The target is an IraD/Gp25-like domain-containing protein.

Target sequence: MSEEFLGTGWSFPVDTDHRGDVAASSAETDIRESIRIILGTAKGERLMRPEFGCDIHKHLFSAANPATLNMIERSVQEALVRWEPRIDIESVDARTDDQQPNKVLIEIDYHVRTTNSLSNMVYPFYLTEGDG

Starting minibinder: QETEEEIFRRFWKRLLEAVEEYERKAEEWNKLSNKSKEEYEKIFKEFLKKQAEIFEELEKELKEARERLANQ

Predicted structure:
Amino acid sequence: MSEEFLGTGWSFPVDTDHRGDVAASSAETDIRESIRIILGTAKGERLMRPEFGCDIHKHLFSAANPATLNMIERSVQEALVRWEPRIDIESVDARTDDQQPNKVLIEIDYHVRTTNSLSNMVYPFYLTEGDG
Amino acid sequence: QETEEEIFRRFWKRLLEAVEEYERKAEEWNKLSNKSKEEYEKIFKEFLKKQAEIFEELEKELKEARERLANQ
């Protein structure tokens, strides 16, 4: 019971599945909020579940090179596969913004298992190391 | 008395609010013409502290709720 609340039941869709005209959009809103929480939450600090969250924050002080972008993509996929069971990840693509190289745009393509609908989300992540 | 579900729902809202505040501050930092690494570290450390407080409070409240049920 308690072990599953972080793994399966973080978003309690009590109010989202009852919306008749946009039930998919209500579930989508809850899922998007969950994704933001999972990616925003840093692992391993003083949490009761030190594994919950995402490893992307360990890259805050790294340069925006291909190796770092690849590690960001892997961290995001691993976190969402582990902590957001309502979706299947189709792809995660991390790229720098053309005008702001410290801004990483993380594009997540996924589908919602219950509705089989395809969705897309872009999550911005800022690196503090400029090239100078 | 709150159920475990009600406790989680309340803390889920608190955690989302903390993440939204962090996202807003990070975006505001990124818009500065003279972006300071030290200022971002401060924003991030404040967020980590808030996040840890929320989870510690959640754990405490869940433990207390379970103890109340066990004593009935």

All structures and binding outcomes here are predictions from modeled interfaces, not measurements.

What does the substitution L16N do in the binder's first helix, where L16 rests against target E33 and I37? Predicted affinity decreases sharply, and the model cannot place the binder reliably. A polar amide is probably a poor substitute for leucine against the hydrophobic I37. The starting design remains the current lead.

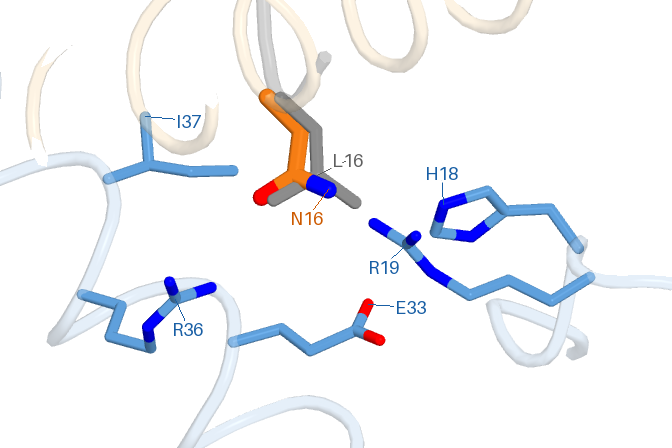
L16N is shown near target E33, R36 and I37, with the old side chain gray, the new one orange and target residues blue. Only one of the repeated predictions is pictured each time, with dashes for its possible hydrogen bonds; the text counts only contacts that most of the models share.

In the second helix, L58 only grazes target M48, so how does L58Y fare? It is a better predicted binder and becomes the current lead. The tyrosine merely brushes target R49, but binder F11 now meets target W10, and binder F55 trades target L47 for R46. The benefit may come from this repacking nearby.

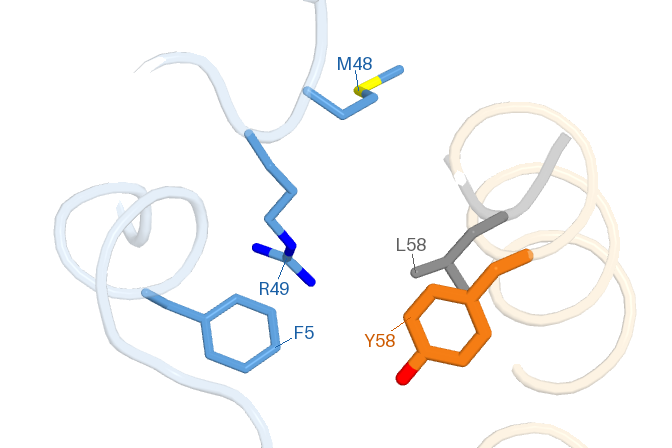
L58Y is shown with target F5, M48 and R49.

What if R9I, W12F and A26Q are made together, when R9 touches target P13, W12 lies against target W10, F12, S34, I37 and F52, and A26 meets target Y126? Computed binding goes down, and all three are dropped. I9 has no stable partner, the smaller ring at 12 gains E33 but loses F52, and Q26 hardly reaches Y126. Any of these could be responsible.

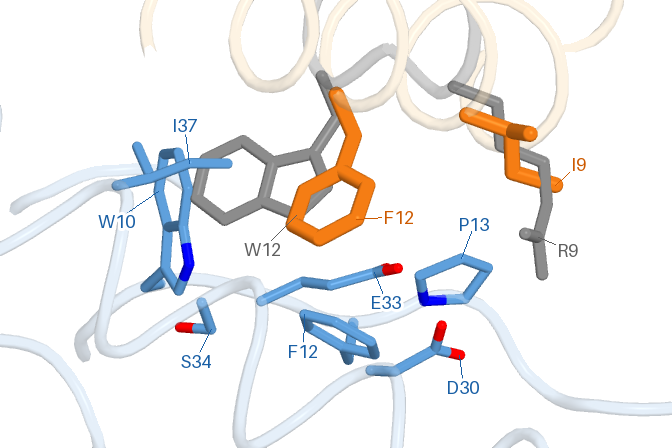
W12F and R9I are shown with target W10, F12, P13 and I37.

How does the design respond to W29Q, which replaces a first-helix ring lying on target T128? The variant is predicted to bind far more weakly and is discarded. Glutamine makes no lasting target contact, and binder Y40 comes away from target L60. The large ring may both cover the target and brace its neighbors in the binder.

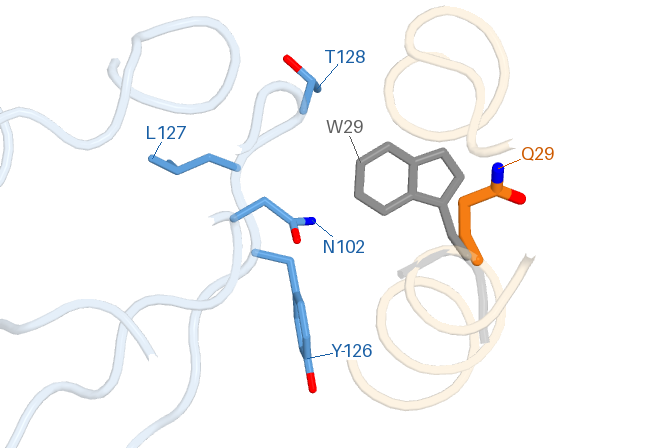
W29Q is shown with target N102, Y126 and T128.

Binder F55 sits among target T41, R46, R49 and F52; what follows from F55D? Predicted affinity decreases, so phenylalanine stays. The aspartate forms a salt bridge with R46 and a hydrogen bond to target W10, but leaves T41, R49 and F52. Those polar bonds apparently cannot repay the loss of broad aromatic packing.

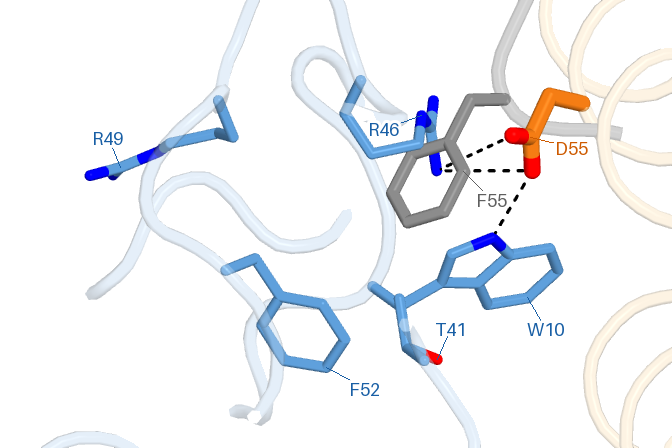
F55D is shown with target W10, T41, R46 and F52.

What comes of Y58Q, given that Y58 only brushes target R49? The result is a poorer predicted binder, and the tyrosine is kept. Q58 finds no regular partner, while binder F8 and F11 both lose target W10. As in the L58Y round, the ring seems to help indirectly, by supporting nearby packing.

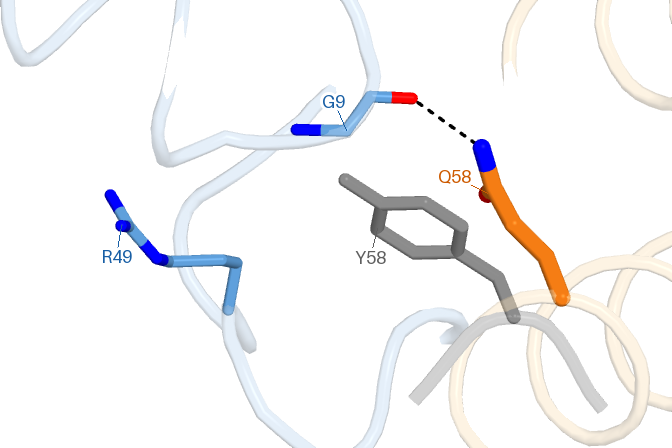
Y58Q is shown with target G9 and R49.

What is the effect of E59R, at a second-helix residue that touches target M48 and forms a salt bridge with target R49? Computed binding goes down steeply, with no dependable binding geometry, so glutamate stays. The likely cause is that charge reversal turns attraction to R49 into repulsion.

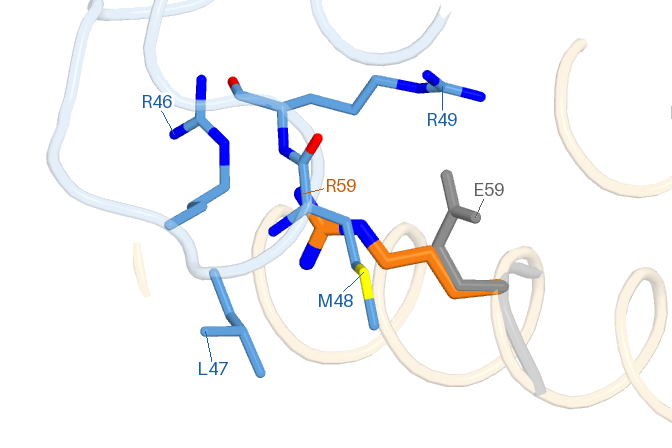
E59R is overlaid on the earlier pose beside target M48 and R49.

Near the end of the first helix, N30 hydrogen-bonds to target Q100 and N102 and leans on Y126; how does N30S compare? It is predicted to bind more tightly and takes over as the current lead. Serine gives up those hydrogen bonds but keeps Y126, while binder E23 reaches target Y123 and binder E27 reaches Y126. A smaller side chain may let the helix settle better against these tyrosines.

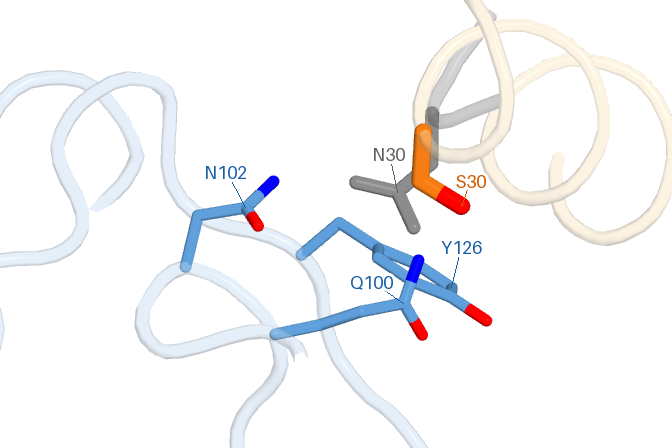
N30S is shown with target Q100, N102 and Y126.

What happens with S30L, K37N and L62N, when S30 touches target Y126, K37 touches target T128 and pairs with E129, and L62 has no regular target partner? Predicted affinity decreases greatly, no trustworthy complex emerges, and the set is rejected. Crowding at 30, a lost salt bridge at 37 or weaker packing within the binder at 62 could each contribute.

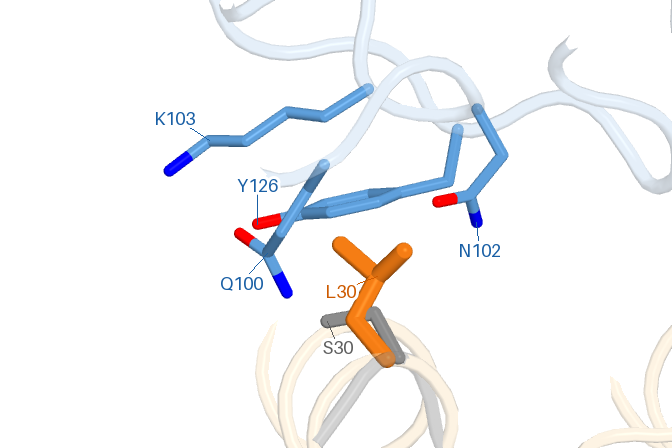
S30L is overlaid on the earlier pose near target Q100, N102 and Y126.

How do K35H, K37Y and F47V fare, where loop residue K35 grazes target N102, K37 meets target T128 and E129, and F47 lightly touches target G40 and A42? They make a much poorer predicted binder and are not kept. H35 still grazes N102, Y37 lies on target F61 and T128 without the salt bridge, and V47 loses touch with the target. Lost charge pairing and lost bulk are both plausible causes.

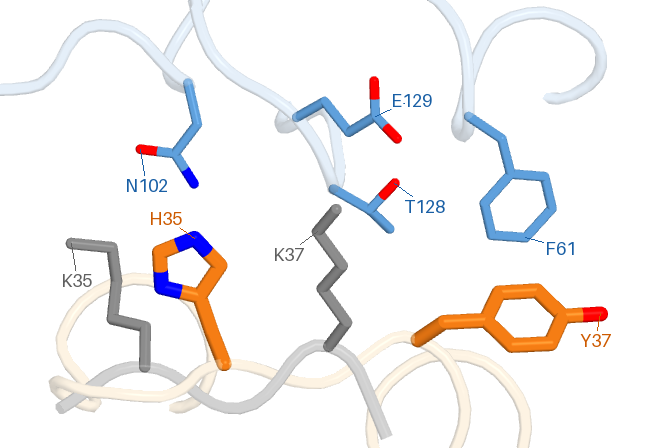
K37Y and K35H are shown with target F61, N102, T128 and E129.

Binder V19 covers target G40, A26 meets target Y126, and F55 contacts target F5, T41 and F52; what do V19A, A26V and F55S do together? Computed binding goes down a long way, and the binder's placement becomes uncertain, so none is adopted. Losing the ring at 55 fits the F55D result, though a gap at 19 or crowding at 26 may also matter.

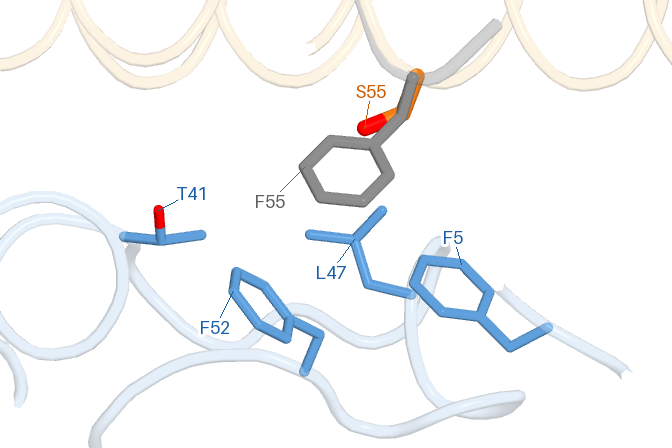
F55S is overlaid on the earlier pose among target F5, T41, L47 and F52.

What about W29Q, Y40F and Y58F, when W29 rests on target T128, Y40 lies along target L60 and Y126 to T128, and the tyrosines at 40 and 58 hydrogen-bond to the backbones of target Y126 and L6, respectively? This variant is predicted to bind much more weakly, leaving the current lead in place. F40 retains only T128, and Q29 and F58 make no persistent contact. W29Q was very costly alone, so the cost of removing the hydroxyls is unclear.

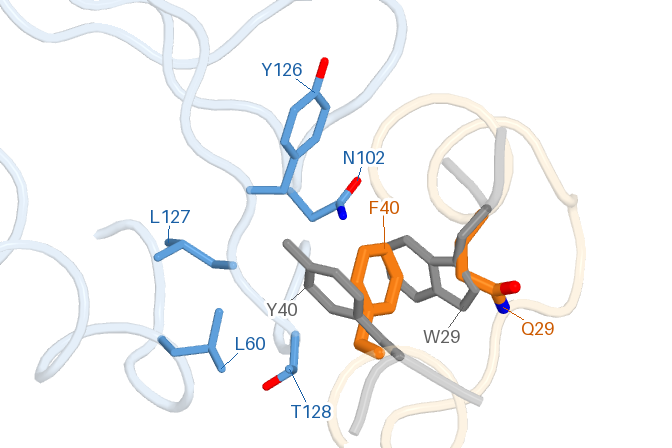
Y40F and W29Q are shown with target L60, Y126, L127 and T128.

Early in the first helix, F8 nestles against target L6 and F12; what does F8K bring? Predicted affinity decreases, and the substitution is dropped. Lysine only skims target G9 and S11, and binder W12 loses target F52. This hydrophobic patch appears to suit a ring better than a flexible, charged chain.

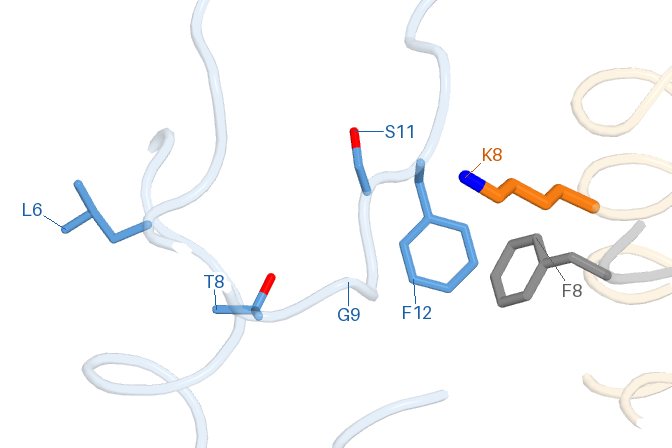
F8K is shown with target L6, G9, S11 and F12.

How does the combination of E5S, W12R and Y40L perform, with E5 touching target P13, W12 spanning target W10, F12, S34, I37 and F52, and Y40 lying along target L60 and Y126 to T128? Computed binding goes up, making this the current lead. S5 has no steady partner, and L40 keeps L60, Y126 and T128. R12 keeps W10 and forms salt bridges with target D30 and E33, although it approaches the like-charged target R86. Binder E27 also gains polar bonds to target Q100, K103 and Y126. No single substitution can be credited.

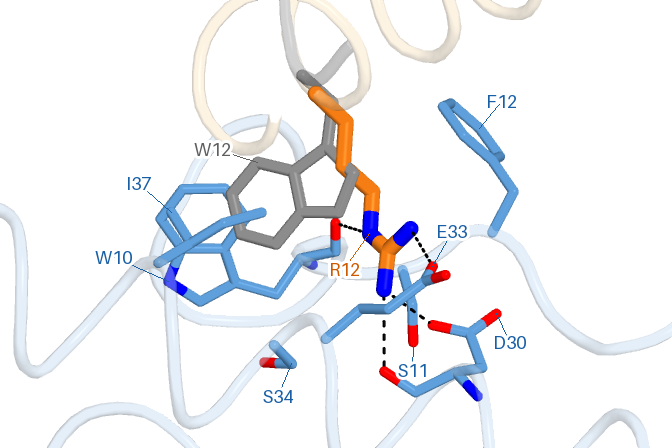
W12R is shown with target W10, D30, E33 and I37.

In the middle of the first helix, E23 forms a salt bridge with target R36; where does E23L leave the design? Predicted affinity increases, and the variant becomes the current lead. Leucine lies against target Y123 and P124. Covering these nonpolar rings is probably worth more than the ion pair, especially as binder E20 can still pair with R36.

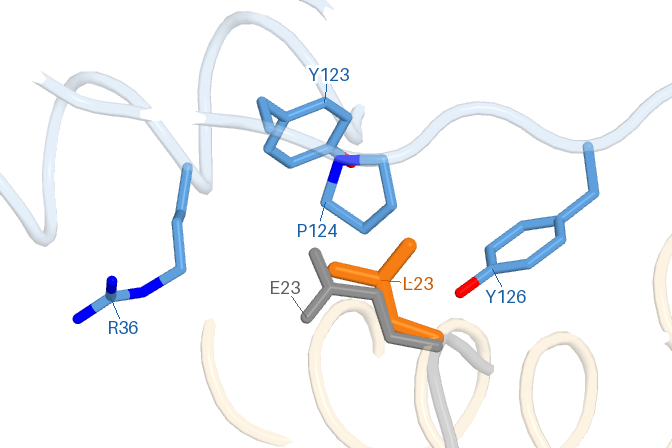
E23L is shown with target R36, Y123 and P124.

What does R12W change, now that R12 pairs with target D30 and E33 and touches I37? Computed binding stays about the same, so arginine is retained. Tryptophan exchanges the salt bridges for packing on target F12, S34 and F52, and keeps I37. The two chemistries seem comparable here, which suggests that the earlier three-substitution gain does not hinge on arginine.

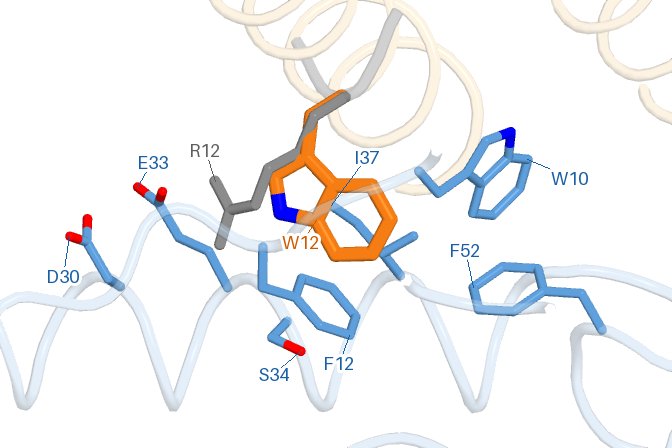
R12W is shown with target F12, D30, E33, I37 and F52.

The best design overall comes from the E23L round and carries E5S, W12R, E23L, N30S, Y40L and L58Y. It is a far better predicted binder than the start, and its interface is modeled with confidence.

Final sequence: QETESEIFRRFRKRLLEAVEEYLRKAEEWSKLSNKSKEELEKIFKEFLKKQAEIFEEYEKELKEARERLANQ

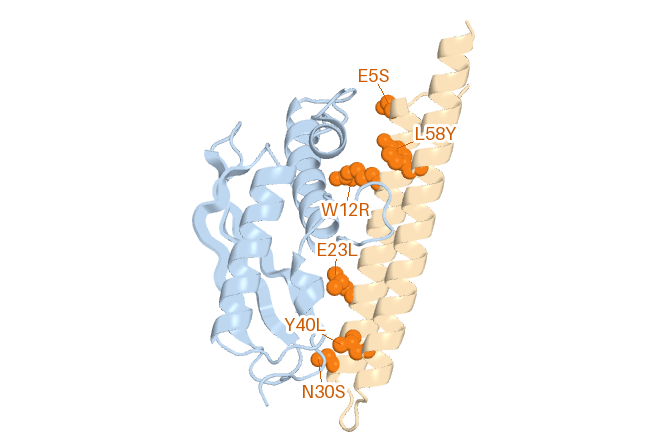
The final complex shows the target in pale blue, the binder in pale orange and the side chains that differ from the start as orange spheres.

For this target, the predictions favor hydrophobic contact along both binder helices. The first works best with an aromatic residue at 8 by target W10 and F12, leucine at 16 on I37, leucine at 23 on Y123 and P124, tryptophan at 29 near N102 and T128, and a small residue at 30 beside Y126. Position 12 accepts either arginine or tryptophan.

On the second helix, the predictions favor phenylalanine at 55 against target T41 and F52, tyrosine at 58, and an acidic residue at 59 facing target R49. Binder L40 on target L60 and Y126, K37 paired with target E129, and F47 over target G40 are reasonable to keep, though none is tested alone. The changes to avoid are polar replacements for the hydrophobic or aromatic residues at 8, 16, 29, 55 and 58, and a positive charge at 59.